The target is the protein with UniProt accession Q9YDZ1.

Target sequence: MVQGLPGEFEDYLYRVIASLYRYAERLVVVDYPSSPTRRSIDLIVSLPGSRVVLIKAIYDASLISKKEVEELSAVANSLGVSAVIIAERMGREDLLTGVVYDRYGVNMVNLETFENFVSGREEVYVTRYKDIYTVSISSEKLREKRLEKGLSLGHLAYMLKTSRKSIYEYERGVMSPSVEKAEKLVDILGEEILEPIDILTSPRKPVSKRDFDKPEEALVGEKLLELGFKVSHAKRTVVDLVAGRSGEEGVGSRIMIVVKRSREGRERMMSRIMKGVKMGSILSSSLYAVVNREEKSLIKDIDYTKTIVKDVREFINDVSRGRVEENEE

Starting binder: SPEAIERIYEAIRIVLWALERNEQGRLEEAMEKYREAVRILEEVLEKVLPRIDSEEERRVIEFLRDAIELYLEYVEQLEKQLGE

The predicted pose of the binder on its target:
Amino acid sequence: MVQGLPGEFEDYLYRVIASLYRYAERLVVVDYPSSPTRRSIDLIVSLPGSRVVLIKAIYDASLISKKEVEELSAVANSLGVSAVIIAERMGREDLLTGVVYDRYGVNMVNLETFENFVSGREEVYVTRYKDIYTVSISSEKLREKRLEKGLSLGHLAYMLKTSRKSIYEYERGVMSPSVEKAEKLVDILGEEILEPIDILTSPRKPVSKRDFDKPEEALVGEKLLELGFKVSHAKRTVVDLVAGRSGEEGVGSRIMIVVKRSREGRERMMSRIMKGVKMGSILSSSLYAVVNREEKSLIKDIDYTKTIVKDVREFINDVSRGRVEENEE
Amino acid sequence: SPEAIERIYEAIRIVLWALERNEQGRLEEAMEKYREAVRILEEVLEKVLPRIDSEEERRVIEFLRDAIELYLEYVEQLEKQLGE
Repeated sequence: MVQGLPGEFEDYLYRVIASLYRYAERLVVVDYPSSPTRRSIDLIVSLPGSRVVLIKAIYDASLISKKEVEELSAVANSLGVSAVIIAERMGREDLLTGVVYDRYGVNMVNLETFENFVSGREEVYVTRYKDIYTVSISSEKLREKRLEKGLSLGHLAYMLKTSRKSIYEYERGVMSPSVEKAEKLVDILGEEILEPIDILTSPRKPVSKRDFDKPEEALVGEKLLELGFKVSHAKRTVVDLVAGRSGEEGVGSRIMIVVKRSREGRERMMSRIMKGVKMGSILSSSLYAVVNREEKSLIKDIDYTKTIVKDVREFINDVSRGRVEENEE
Repeated sequence: SPEAIERIYEAIRIVLWALERNEQGRLEEAMEKYREAVRILEEVLEKVLPRIDSEEERRVIEFLRDAIELYLEYVEQLEKQLGE
């Protein structure tokens, strides 16, 4: 048999964990599926300020397909948390420190950039979009500093060798200047016009995907949608379905569900349940195992205080009643 | 195909409606709706089977068979409750 191969994937993941351990309030490793290139989520961290982040950590981001990133994005969106990819390169291109990249609508940064951001050592101002680097500026500060200097839109445009329309669009927040133009703006108006990027935002334009394997999962998911949850079906992580709903004050509820997958044995399903409990703990979410009578024999040794076991009908009744009763509890 | 997917969602929503009626004790209404959902899924299955061209279509067929089986189990349970 092949000897254990820690590989570049496991070595890099450990580098990311070692770096983030000092800054995370809690950290959960998601090591399912076992193949790093087929997992959508490698880490979940809780950062100061109650910010939870789903992390994909891979040295070369070109090895992650659109499918894995779309699932990361969808899961984060449904749970109302952030997602980020931590990588050192994209194919033949090294990721630059201090630059935010885009991978299928998810922010991507190198480890140094992420560490500097979460530690507060460095702000991030630069985005790479396709082959253009742009700089984040404050529209309000730009206008304020321009007026303090007595400059018209036309005069500033002349100094930058750009159009009056471009300056107007910068001041409206519709467009961001290139690095070259931003350097000139800073030379003229000062660094106060720079606006830090929060790399821990929700994924841009996440894909809603109804990609279910079992009819039980489909019933549960559609019911949760009816109840106002955002729902994502997942194939590349420990749980099969995640759902989240914001409350009136931005606080809501989260639900995670495991069902038996095709050709999955007892040991593998129990392993996913145990890992799902850890994932749920950091997300302040209950873990449900939705099973039929035959499947209950596969999981009868679980810790029922940490995993709620229901069939479809019981689950649907619980969430219907829980929606009404949770306002009282 | 978009039409097949939409019909599948229609059947799922019908089953959710039936489950609600089942909880209210309206067992005959629930059973009628489970059977309606099964007929919809059987119709979709019949249209998809001759055109198997991809792994996605094979997955849809497997889902359809599993769903039909599940909903027929719901019918069987109600038949026992009704003394049939």

Every structure and outcome here is computed, not measured in an assay.

Consider E62H, in the binder's third helix. Does it raise, lower or preserve predicted binding?

Prediction: It lowers it sharply, so the starting design remains the template, the best design so far. E62 only grazes target S262, yet with histidine the binder has no reliable placement. That slight contact does not explain the loss.

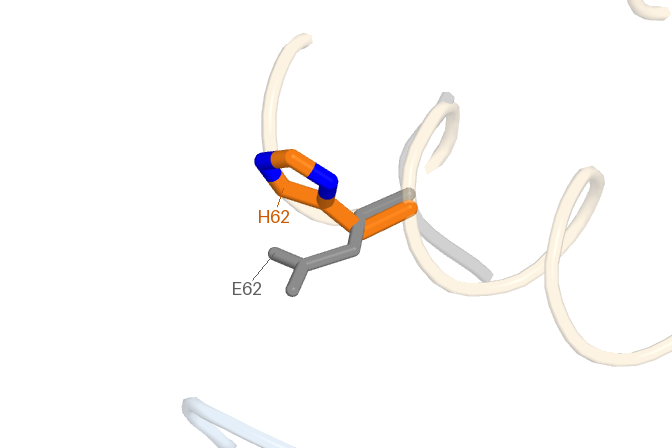
E62H, with the old side chain gray and the new one orange; target residues, blue in close-ups, are too distant to appear here. These views use one predicted model apiece and draw its polar contacts as dashes; some don't hold up in repeat predictions, and the text doesn't count them.

Could you tell me whether L70G, also in helix 3, improves the modelled affinity?

Prediction: No, it drops steeply, and leucine stays. L70 rests against target P215 and E216, whereas the variant finds no settled position. Glycine probably both empties this contact and loosens the helix.

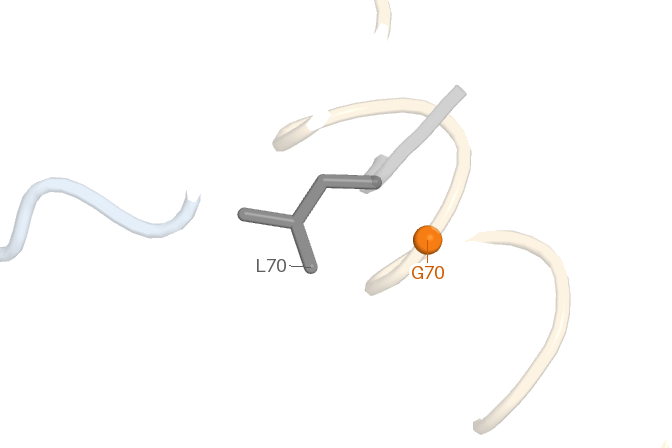
L70G, with the old binder laid onto the new pose and no target residue within drawing range.

After F63K, in helix 3, is the binder expected to attach better than before?

Prediction: No, it attaches far less well, so the swap is dropped. F63 lies against target F212, K214, P215 and A218, while the lysine variant cannot be placed with confidence. A positive charge seems poorly suited to a largely nonpolar patch with a lysine of its own.

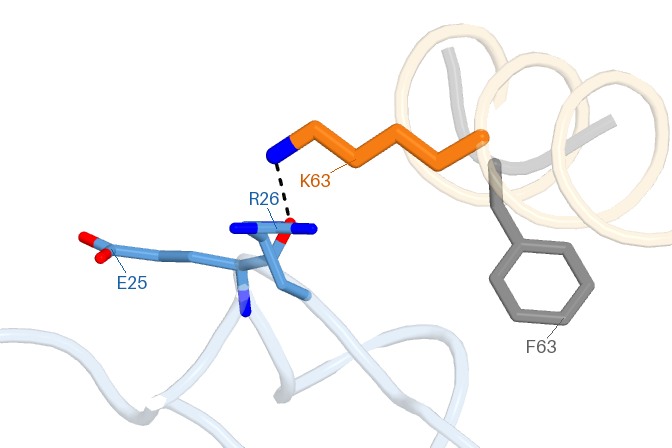
F63K, with the old binder laid onto the new pose and target E25 and R26 drawn.

Would I12F, in helix 1, help or hurt the computed interaction?

Prediction: It would hurt badly, and the template is unchanged. I12 fits against target A218, L219 and E222. With phenylalanine there is no dependable binding arrangement, perhaps because the rigid ring is too bulky for that space.

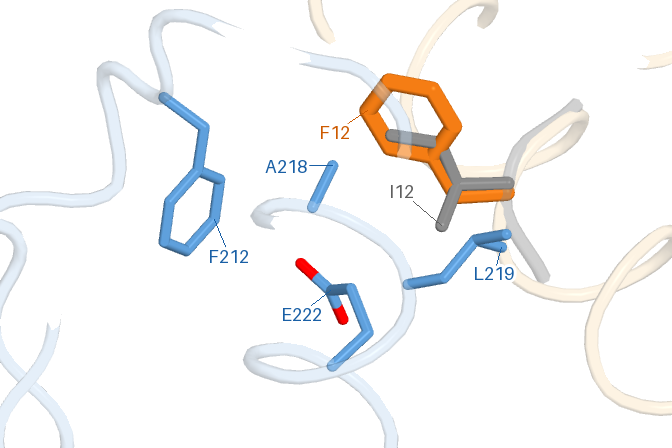
I12F with target F212, A218, L219 and E222.

Does D66L, in helix 3, leave predicted binding better or worse than the template's?

Prediction: Better, and this variant becomes the template. D66 touches target P215; in a shifted pose, L66 meets target L219, V312 and R313. Binder E23 loses its salt bridge to target R313, and binder R59 moves away from the like charge of target K235. Leucine is probably easier to bury here than a charged aspartate.

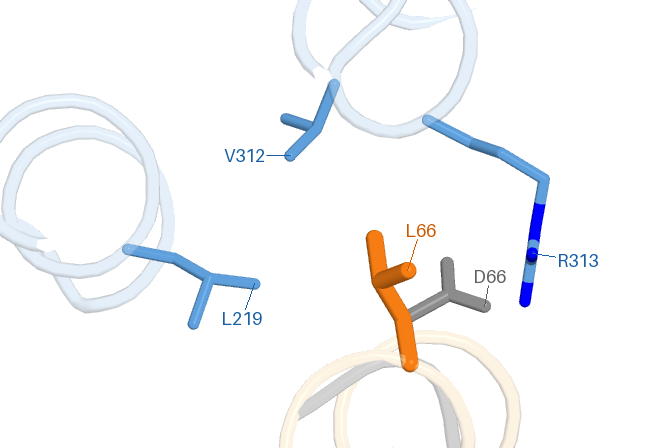
D66L, with the old binder laid onto the new pose and target L219, V312 and R313 drawn.

Would a variant with L19W in helix 1 and E69D in helix 3 be preferred over the template?

Prediction: No, the template is expected to bind far better and is kept. L19 contacts target E222, L225 and E226. The pose shifts, placing W19 against target V312, R313 and I316, with a hydrogen bond to N317. E69 has a salt bridge to target R313, but the shorter D69 holds no lasting contact. Binder E23 now pairs with R313, while binder E20 pairs with target K223 but nears the like charge of E226. These contacts do not single out either swap as the cause.

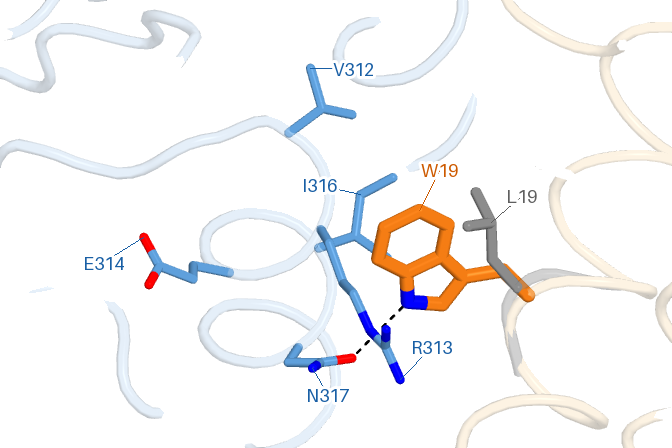
L19W, with the old binder laid onto the new pose and target V312, R313, E314, I316 and N317 drawn.

Consider E69W on its own. Does it raise, lower or preserve modelled binding?

Prediction: It roughly preserves it, and the template keeps E69. The salt bridge to target R313 disappears, and W69 finds no stable partner. Elsewhere, binder L66 reaches target I316, binder L70 meets target K223, and binder Y74 hydrogen-bonds to the K223 backbone. Either the bridge matters little or these contacts make up for it.

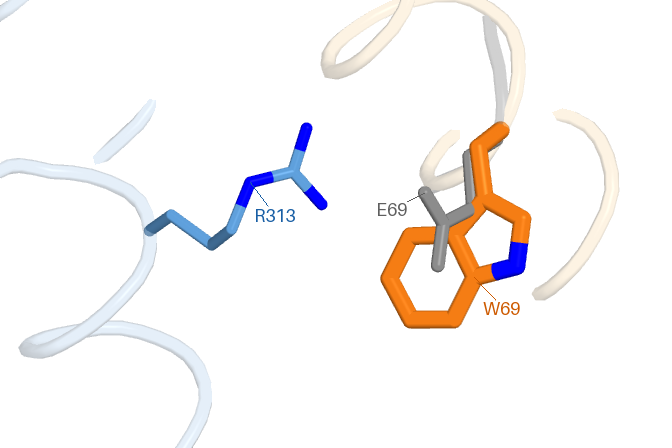
E69W with target R313.

Could you tell me whether L19M in helix 1, together with Y71R in helix 3, improves predicted affinity?

Prediction: No, it falls greatly, and neither swap is kept. In the template, L19 lies on target E222, L225 and E226, while Y71 touches target L219 and hydrogen-bonds to E222. The variant has no trustworthy pose. Losing the tyrosine's contacts may matter, but the two effects cannot be separated.

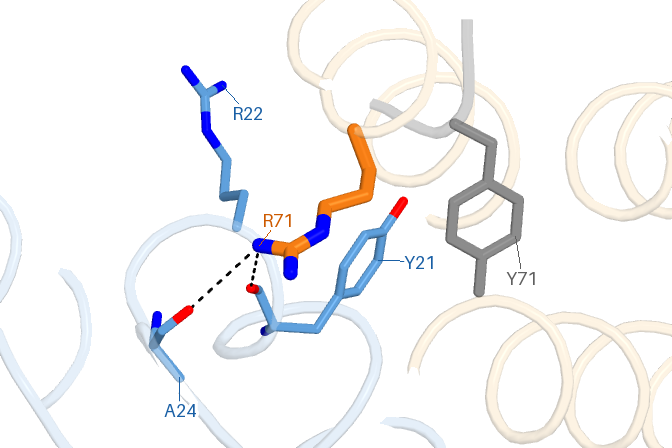
Y71R, with the old binder laid onto the new pose and target Y21, R22 and A24 drawn.

After L19F in helix 1 and Y74F in helix 3, is the binder expected to attach better?

Prediction: Yes, it attaches better, and both swaps enter the template. As the pose shifts, position 19 moves from target E222, L225 and E226 to R313 and I316, and position 74 moves from target K223 and E226 to L219. Binder L16 gains target I316, binder F63 gains target F212, and binder E23 recovers its salt bridge to R313. Binder I12 and Y71 lose target A218 and L219, respectively. The phenyl rings plausibly suit these more hydrophobic surroundings, though neither can be credited alone.

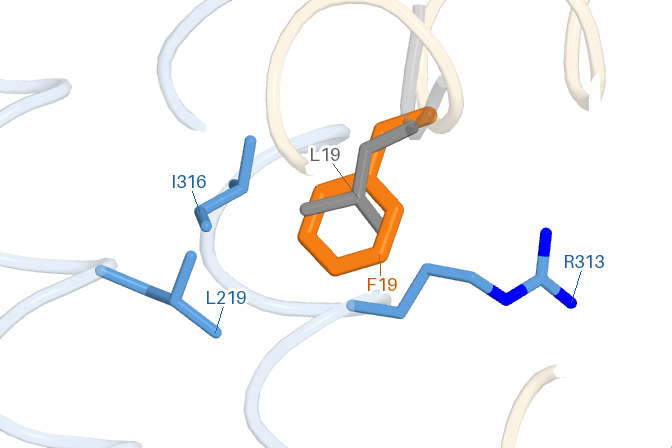
L19F, with the old binder laid onto the new pose and target L219, R313 and I316 drawn.

Would A67Y and Y71L, both in helix 3, help or hurt the modelled interaction?

Prediction: They would hurt severely, so the template stands. A67 sits against target P215, and Y71 now only brushes target L219. The variant's placement is uncertain. A tyrosine crowding the proline is a plausible cause, although this trial does not isolate it.

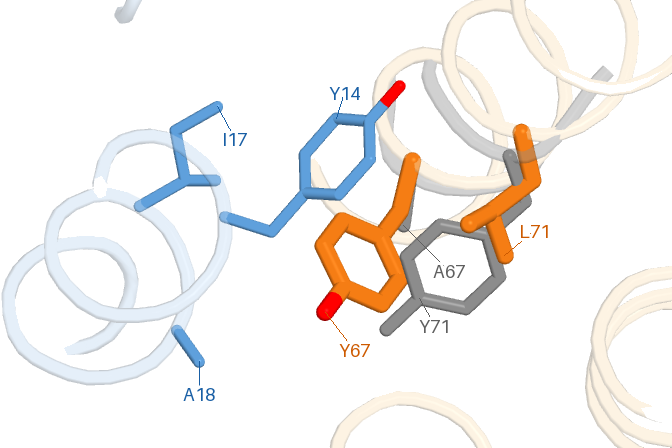
A67Y and Y71L, with the old binder laid onto the new pose and target Y14, I17 and A18 drawn.

Do W17R and N22Q, both in helix 1, leave computed binding better or worse?

Prediction: Slightly better, and the pair is carried forward. W17 has no consistent target contact, whereas R17 forms a salt bridge with target E226, albeit near the positive K223. N22 only skims target R313, and the longer Q22 settles against it. Binder F74 loses target L219. The small gain may reflect new contacts partly offset by repulsion and lost packing.

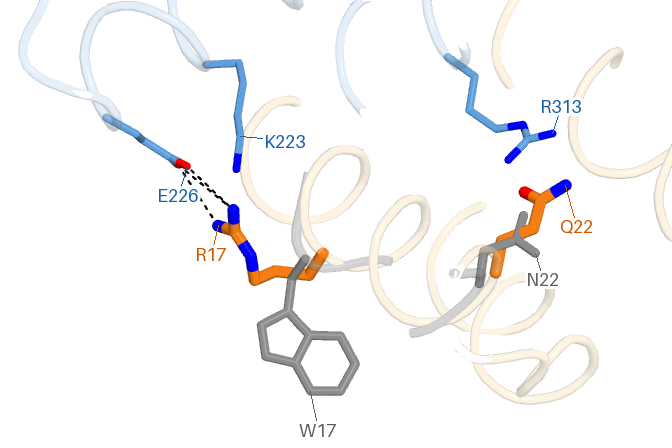
W17R and N22Q with target K223, E226 and R313.

Would a variant with I12K and Q22W, both in helix 1, be preferred over the template?

Prediction: No, the template is modelled to bind far better and stays. K12 keeps the isoleucine's contacts with target L219 and E222, adds A218 and forms a salt bridge with E222. W22, like Q22, leans on target R313. Binder Y71 gains target L219, but binder Y9 leaves target R210, F212 and E222 for packing and a hydrogen bond with D211. Partly burying a lysine may cost more than its bridge returns, though the tryptophan could also contribute.

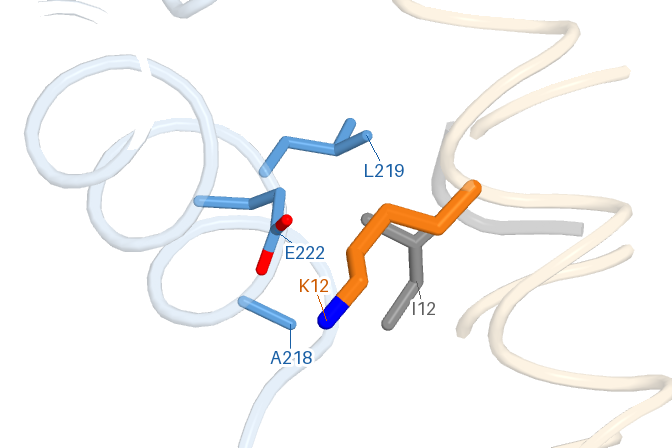
I12K with target A218, L219 and E222.

Consider Y9M in helix 1 with F63M in helix 3. Do they raise, lower or preserve predicted binding?

Prediction: They more or less preserve it, and the template is retained. M9 keeps target R210 and E222 but loses F212; M63 keeps target F212, K214 and P215 but loses A218. Binder R13 gains target E222, binder K80 approaches the like charge of target R293, and binder R59 leaves that of target K235. Methionine apparently supplies enough nonpolar surface to stand in for the rings.

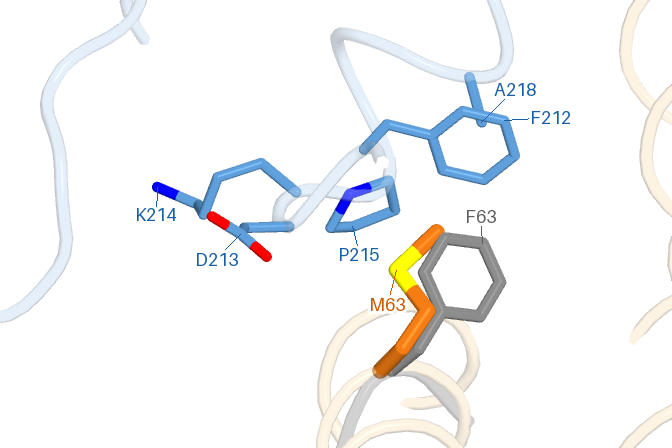
F63M with target F212, D213, K214, P215 and A218.

Could you tell me whether Y34D in helix 2, with A67L in helix 3, improves the expected affinity?

Prediction: No, it drops a long way, and both swaps are discarded. Y34 hardly reaches target R313, and D34 makes no persistent contact. L67 touches target P215, as A67 does. Binder F19 gains target V312 while binder F74 loses it, and binder Y71 and F74 gain target L219 while binder L16 loses it. Leucine may push against the proline, or aspartate may unsettle the binder's fold; the contacts do not decide between them.

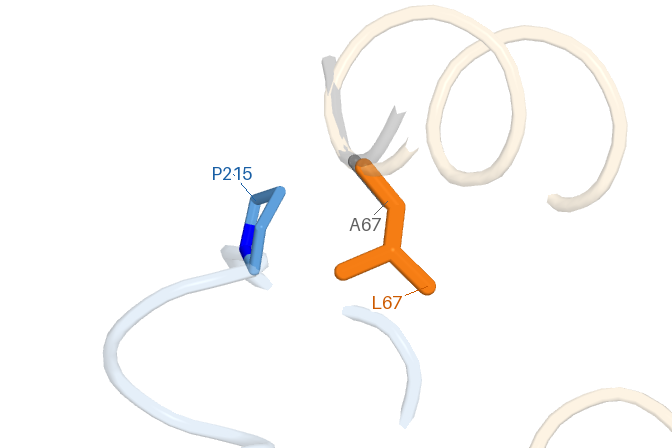
A67L with target P215.

Which design comes out best overall?

It is the one carrying W17R, L19F, N22Q, D66L and Y74F. It has a confidently modelled interface and is predicted to bind far better than the start.

Final binder: SPEAIERIYEAIRIVLRAFERQEQGRLEEAMEKYREAVRILEEVLEKVLPRIDSEEERRVIEFLRLAIELYLEFVEQLEKQLGE

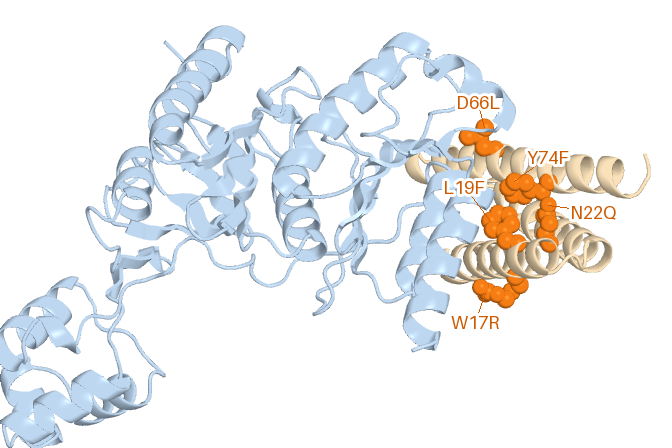
The final complex, with the target pale blue, the binder pale orange and the side chains that differ from the start as orange spheres.

What does this target want from a binder?

The predictions favor a hydrophobic face on helices 1 and 3 covering target F212, P215, A218 and L219. Binder I12, F63 and L70 appear central, since a single swap at each is very costly. Position 63 suits a large nonpolar side chain, and methionines there and at 9 are tolerated together. Leucine is preferred to aspartate at 66, the only gain isolated to one swap; in the final pose it rests on target P215.

Phenylalanines at 19 and 74 are favored as a pair, ending against target R313 and I316 and against target V312, respectively. R17 and Q22 together add a little, near target E226 and R313.

The predictions argue against phenylalanine at 12, histidine at 62, lysine at 63 and glycine at 70. Less certainly, because they come only in paired swaps, they also disfavor lysine at 12, tryptophan or methionine at 19, and bulky replacements for A67.